# Antibody substitutions against the molybdopterin synthase sulfur carrier subunit

Target, the molybdopterin synthase sulfur carrier subunit from Actinomycetes: MTVQLTIRYFAAARAAAGTDEQIIAVEPGTTIAALVDRLGADKPELAKVLQRCSFLLDGVATRDRDTLLDGAGSVDVLPPFAGG

Starting antibody Fv: VH: QVQLVESGGGVVRPGRSLRLSCAASGFTLSENLMNWVRQAPGKGLEWVAYINRNGRRKYYRDSVKGRFTISRDDSKNTLYLQMNSLRTEDTAVYYCARLIQFSPSYLGFNPGIEVWGLGTTVTVSS VL: DIVMTQSPLSLSVTPGEPASISCRSSQSLLLNEGLYMLDWYLQKPGHSPQLLIYLASKRFSGVPDRFSGSGSGTEYTLKISRVEAEDVGVYYCMQTLEGSHTFGQGTKLEIK

Predicted structure:
């Protein structure tokens, strides 16, 4: 069963993604790392920016990219503020 | 204009239950991360619980885990805190709050609204 | 949980003079380079809390420019360049790095 997830792009990630947000469906057990791979798959500039990003799962910081997305409603994509 | 109004507080004996309600107007609860924060008489602020936009992720302070449940009813645009097995240390004013949440911005982070209710008082005493 | 420790716990200030409030966290609040998950609140007497500073240094809408925030890692400071009568209340720092958000103990500011 897939889970609907809102991806919200901030600062340089927004510019690289070409949009403020994107709704995607993810399989149960999907990690942040797997999500990052999907988001950057056909967007080289976004893939580059995502390498330096941190993520908020529903406003809660997560620095471990092996973190599961289960139950999340949104993921905020935050590039380095000073690097933007 | 956005507003949060709490209700359901009262005086109860230890071991009893109460359900707090928080009616929102001017914005949709299911589009927001929502919190309960409490303040014991003469004491500081203490975060209690948090619910995500889809209601599937919930966080609680350790001292209330297993006793309190945050939830909401989207059809009534109302947030709840079910408080079971109440203890005297749960005595406080309880606020519901939409703490700051950011929207994407070309130049950085666009701070959204930040809203607190006026609070409802819970007193747990023998 | 991340422990937030404020100092001083009470501050008495002559109007027009500066004030400084410190907040120390038990671990770094760094999310990403340049992003520190630390907010400052004021609770005026008889009122609900109100946000002053977010992300350690950014002033929330409507907050006078005499308020400023700074810091990084585990040490954060709220400064008021010239204290006014309306600034009376209790100031709290809060970390939002973890889902279990935690507040400092509060700093009561009074006019001398």
């Amino acid at each position: 069963m897939t889970v609907q997830l809102t991806i919200r792009y901030f600062a340089a990630a927004r510019a690289a993604a070409g949009t403020d947000e994107q709704i995607i469906a993810v399989e149960p057990g999907t990690t942040i790392a797997a999500l990052v791979d999907r988001l950057g798959a056909d967007k080289p500039e976004l893939a580059k920016v995502l390498q330096r990003c941190s993520f908020l799962l529903d406003g809660v910081a997560t620095r471990d990219r092996d973190t599961l997305l289960d139950g999340a409603g949104s993921v905020d994509v935050l590039p380095p503020f000073a690097g933007g | 204009q956005v507003q949060l109004v709490e209700s359901g507080g009262g005086v109860v004996r230890p071991g009893r239950s109460l359900r707090l309600s928080c009616a929102a107007s001017g914005f949709t609860l299911s589009e927001n991360l929502m919190n309960w924060v409490r303040q014991a008489p003469g004491k500081g602020l203490e975060w209690v619980a948090y619910i995500n936009r889809n209601g599937r992720r919930k966080y609680y302070r350790d001292s209330v885990k297993g006793r309190f449940t945050i939830s909401r009813d989207d059809s009534k645009n109302t947030l709840y805190l079910q408080m079971n097995s109440l203890r005297t240390e749960d005595t406080a004013v309880y606020y519901c709050a939409r703490l700051i949440q950011f929207s994407p911005s070309y130049l950085g982070f666009n701070p959204g609204i930040e809203v607190w209710g006026l609070g409802t008082t819970v007193t747990v005493s023998s | 949980d991340i422990v937030m420790t404020q100092s001083p716990l009470s501050l008495s200030v002559t109007p027009g003079e500066p004030a400084s409030i410190s907040c120390r966290s038990s671990q770094s609040l760094l999310l990403n380079e340049g992003l520190y998950m630390l907010d400052w609140y004021l609770q005026k007497p008889g009122h609900s809390p109100q946000l002053l500073i977010y992300l350690a240094s950014k002033r929330f809408s409507g907050v006078p420019d005499r308020f400023s925030g700074s810091g990084s890692g585990t040490e954060y400071t709220l400064k008021i360049s010239r204290v006014e009568a309306e600034d009376v209340g209790v100031y709290y720092c809060m970390q939002t790095l973890e889902g279990s958000h935690t507040f400092g103990q509060g700093t009561k500011l009074e006019i001398k």

In the starting model, CDR-H2 of the heavy chain (HC) met target Asp58, Gly71 and Ala72, while CDR-H3 covered target Phe10. The light chain (LC) lay over target Ser54, Leu56, Ala61, Pro80 and Phe81. Numbering is sequential along each chain. All structures were computed, and every binding outcome was predicted from a modelled interface, not measured.

## CDR-H2 and CDR-L1

Trial 1, HC R57Y/Y106F, lowered predicted affinity. HC Tyr57 packed against target Asp58 and Gly71, where arginine had covered Gly71 and Ala72, and HC Tyr50 and Asn54 lost hydrogen bonds to the target backbone. HC 106 stayed peripheral, suggesting that the cost arose in CDR-H2. The starting design remained the current lead.

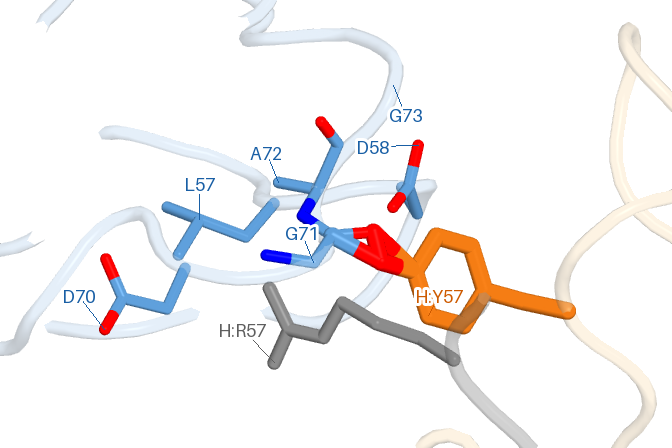
HC R57Y near target Asp58, Gly71 and Ala72, with the old side chain gray, the new one orange and target residues blue. These views use one predicted model apiece and draw its polar contacts as dashes; the text goes by what most predictions agree on, which may be fewer bonds.

Trial 2, LC L31G/E33D, was predicted to be severely damaging. LC Leu31 had rested on target Ser54, Leu56 and Ala61, and LC Glu33 had shared a backbone hydrogen bond with target Phe81. The variant could not be placed reliably, perhaps because glycine removed leucine's hydrophobic packing.

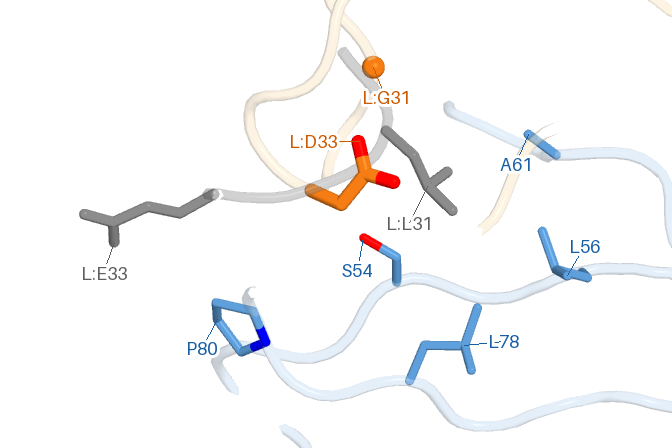
LC L31G/E33D with target Ser54, Leu56, Ala61 and Pro80.

## CDR-H3 and the light-chain rim

In trial 3, HC S105Q/LC G99M left predicted affinity about unchanged. HC 105 still only grazed target Arg14. LC Met99 added packing on target Val60, possibly offset by LC Leu31 leaving target Leu56 and LC Leu97 leaving target Ala61. Neither substitution was kept.

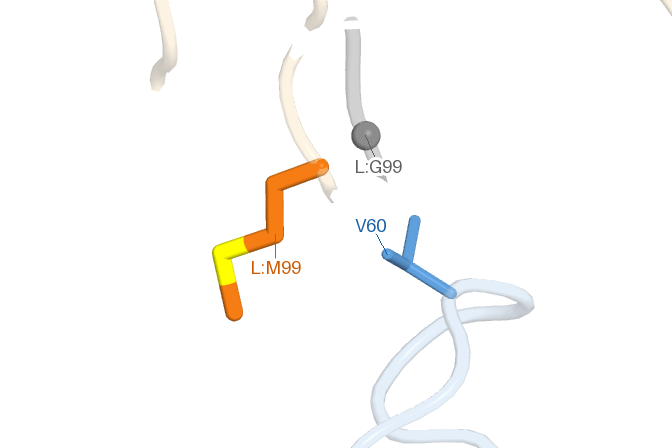
LC G99M beside target Val60.

Trial 4, HC S103F/LC G34A, was predicted to be tolerated but was not carried forward. Both larger side chains merely brushed the target. LC Asn32 lost its hydrogen bond to target Ser54, and LC Leu97 left target Ala61, without evident net cost.

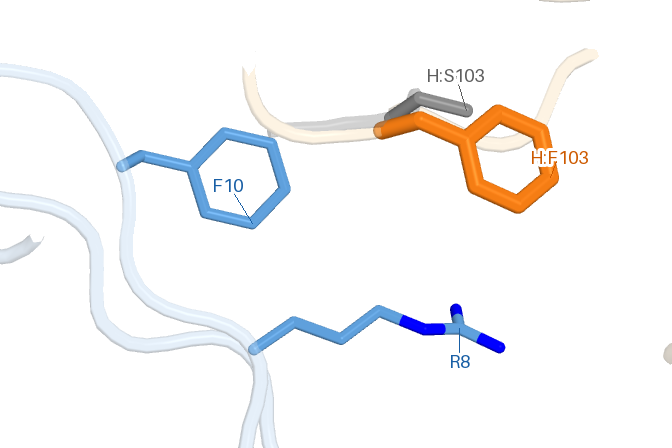
HC S103F near target Arg8 and Phe10.

## Around target Asp58, Gly71 and Ser54

Predicted affinity was lower in trial 5, HC R57K/F102V. Lysine preserved the charge and the contact with target Gly71, but no longer covered Ala72. Valine packed against target Phe10 and Leu56 without the earlier backbone hydrogen bond to Arg8. Either substitution could have been responsible.

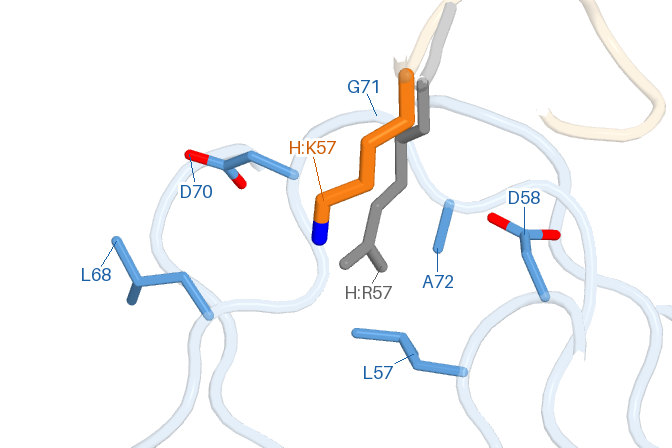
HC R57K with target Asp70, Gly71 and Ala72.

Trial 6, HC R57Y/LC L35I, was predicted to be damaging. Tyrosine gained a hydrogen bond to the target Asp70 backbone, and isoleucine kept leucine's contact with target Phe81. The cost may have arisen elsewhere: HC Asn54 lost its bond to target Ala72, and LC Leu31 came off target Leu56.

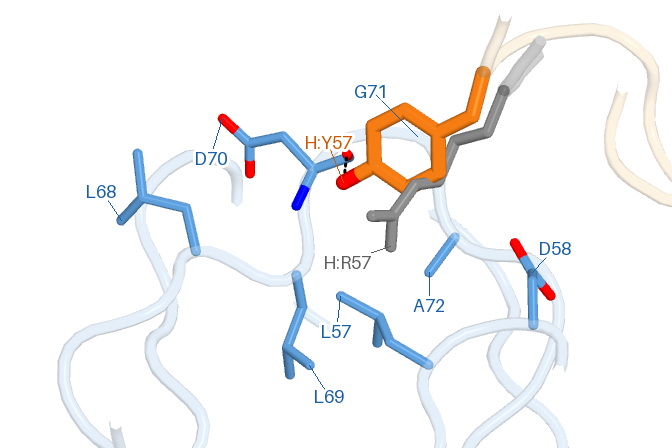
HC R57Y beside target Leu68 through Ala72.

Trial 7, HC N52D/Y106F, gave lower predicted affinity. HC Asn52 had hydrogen-bonded to target Asp58 and the Gly71 backbone. Aspartate, lacking the amide donor, lost those bonds and put a negative charge beside target Asp58. That probably outweighed the new packing of HC Phe106 on target Arg14.

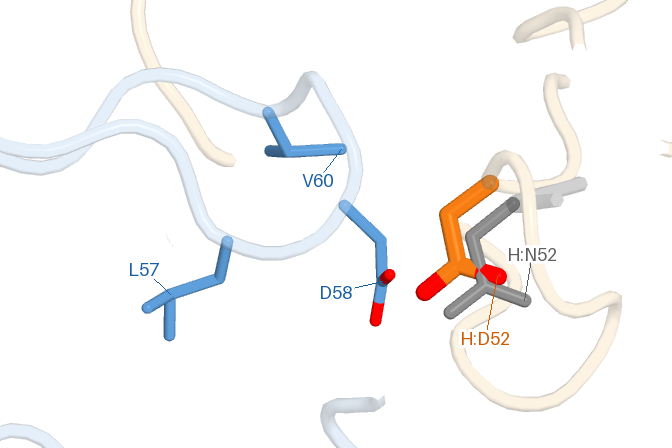
HC N52D near target Asp58 and Val60, with the old binder laid onto the new pose.

For trial 8, HC F102V/LC N32M, predicted affinity was essentially level. The pose shifted, with valine on target Leu56 and methionine trading asparagine's hydrogen bonds for nonpolar contact with target Leu78 and Pro80. This hinted that HC R57K had caused the loss in trial 5, though methionine might have compensated here. The current lead stood.

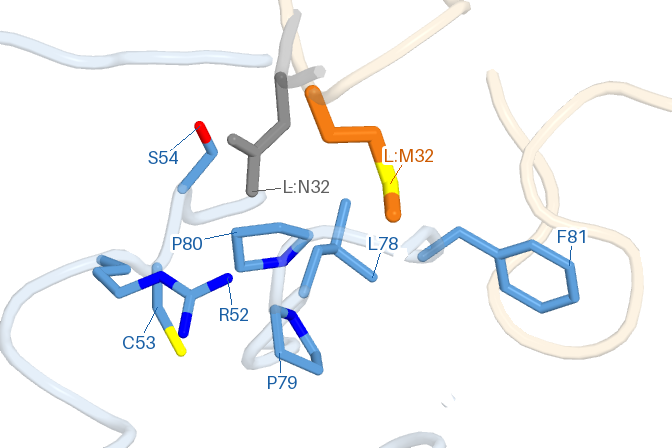
LC N32M among target Ser54, Leu78 and Pro80.

Trial 9, HC R57H/LC L31S, sharply lowered predicted affinity. No dependable pose emerged. Histidine shortened the side chain that had covered target Gly71 and Ala72, while small, polar serine replaced the leucine on target Leu56. The resemblance to trial 2 implicated LC 31.

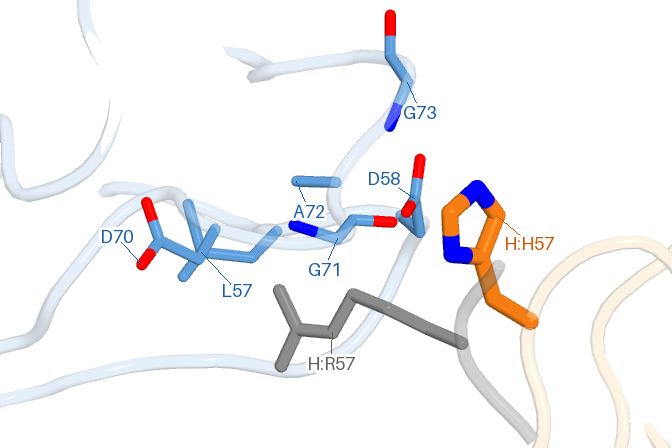
HC R57H near target Asp58, Gly71 and Ala72.

In trial 10, HC N52Y/S103Y was predicted to be damaging. HC Tyr52 spread across target Leu57, Asp58, Val60, Gly71 and Ala72 but lost asparagine's hydrogen bonds. HC Tyr103 reached target Phe10 as HC Phe102 left it. Broader packing apparently could not replace the polar fit.

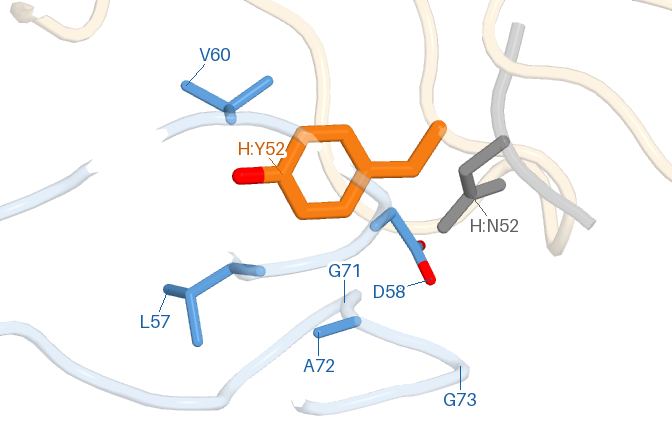
HC N52Y with target Asp58, Val60 and Gly71.

Trial 11, HC L33H/N52K, had much lower predicted affinity. Both original residues had touched target Asp58. Although lysine could in principle pair with that carboxylate, the complex was too uncertain for contacts to explain the result.

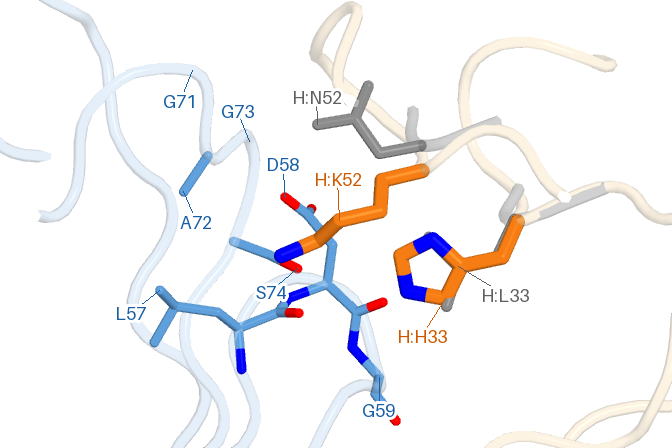
HC L33H/N52K around target Asp58, with the variant laid onto the earlier design's pose.

Trial 12, HC S103W/LC L31S, was predicted to be strongly damaging. The binder had no reliable placement. Because an aromatic residue at HC 103 had been tolerated in trial 4, losing LC Leu31 seemed the likelier cause, although tryptophan's bulk could have contributed.

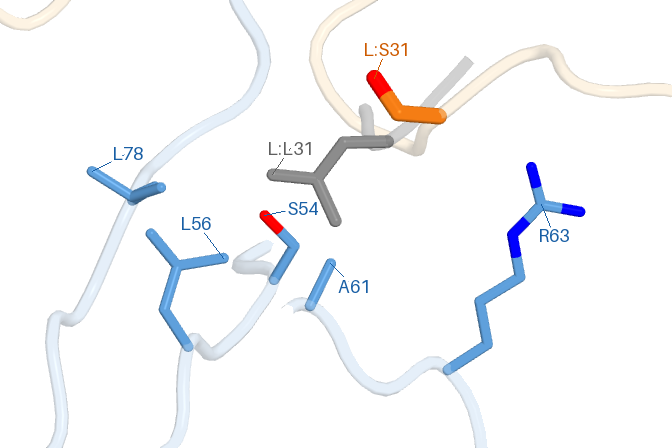
LC L31S facing target Ser54, Leu56 and Ala61.

With HC N52H/F102S in trial 13, predicted affinity was far lower. In a shifted pose, histidine lay against target Asp58 and Val60 without asparagine's hydrogen bonds, and serine made no lasting contact where phenylalanine had covered target Phe10. The polar and hydrophobic losses may have compounded each other.

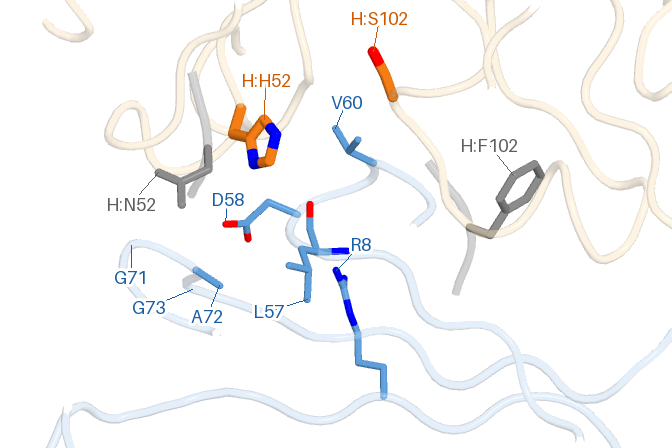
HC N52H/F102S with target Arg8, Asp58, Val60 and Gly71.

## Around target Arg63, Leu78 and Pro80

Trial 14, LC E33P/L97V, gave higher predicted affinity and became the current lead. Proline added packing on target Pro80, kept the backbone hydrogen bond with target Phe81, and may have stiffened CDR-L1. Valine met target Arg63 instead of Ala61. The backbones of LC Ser28 and Leu30 gained hydrogen bonds to that arginine, and HC Arg57 bonded to the target Leu68 backbone. These gains apparently outweighed bonds lost by HC Tyr50, HC Asn54 and LC Leu31, though neither substitution could be credited alone.

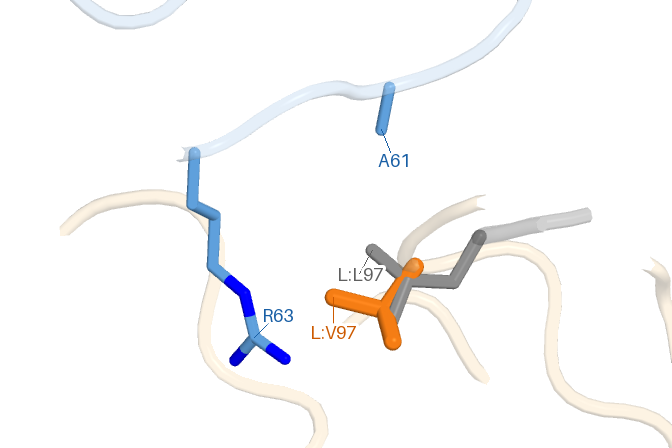
LC L97V beside target Ala61 and Arg63.

Trial 15 added HC Q101P/S103T, which was predicted to be advantageous over the current lead and was kept. Neither new residue touched the target steadily, so direct contacts did not explain the gain. Nearby HC Pro104 gained packing on target Leu78, while LC Pro33 lost its backbone bond with target Phe81. Proline and β-branched threonine may have favored a better-fitting CDR-H3 shape.

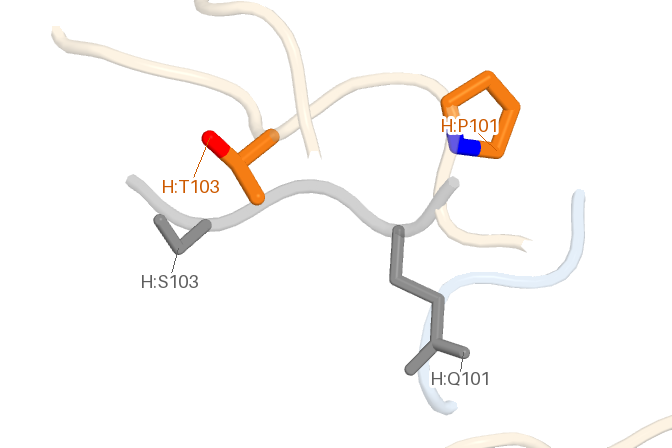
HC Q101P/S103T, with the old binder laid onto the new pose and no target residue close enough to draw.

## The whole interface

The best design combined HC Q101P/S103T with LC E33P/L97V. Its predicted affinity was much higher than the starting design's, and its interface was modelled with moderate confidence.

Final sequence: VH: QVQLVESGGGVVRPGRSLRLSCAASGFTLSENLMNWVRQAPGKGLEWVAYINRNGRRKYYRDSVKGRFTISRDDSKNTLYLQMNSLRTEDTAVYYCARLIPFTPSYLGFNPGIEVWGLGTTVTVSS VL: DIVMTQSPLSLSVTPGEPASISCRSSQSLLLNPGLYMLDWYLQKPGHSPQLLIYLASKRFSGVPDRFSGSGSGTEYTLKISRVEAEDVGVYYCMQTVEGSHTFGQGTKLEIK

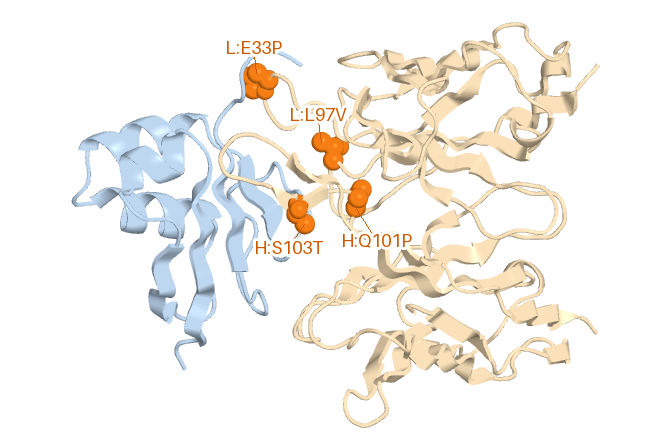
The final complex, with the target pale blue, the binder pale orange and side chains differing from the start as orange spheres.

All substitutions came in pairs, so preferences at single positions remained inferences. The predictions favored a compact hydrogen-bonding amide at HC 52 for target Asp58 and Gly71, arginine's reach at HC 57 along target Leu68 to Ala72, and hydrophobic leucine at LC 31 against target Ser54 and Ala61. They also favored LC Pro33 with Val97, facing target Pro80 and Arg63, and HC Pro101 with Thr103, in a loop that presented nonpolar HC Phe102 and Pro104 to the patch of target Phe10, Leu56 and Leu78.

Extra bulk at the rim brought no predicted benefit. The substitutions to avoid, on these predictions, were glycine or serine at LC 31, charged or aromatic residues at HC 52, tyrosine, lysine or histidine at HC 57, and possibly serine at HC 102.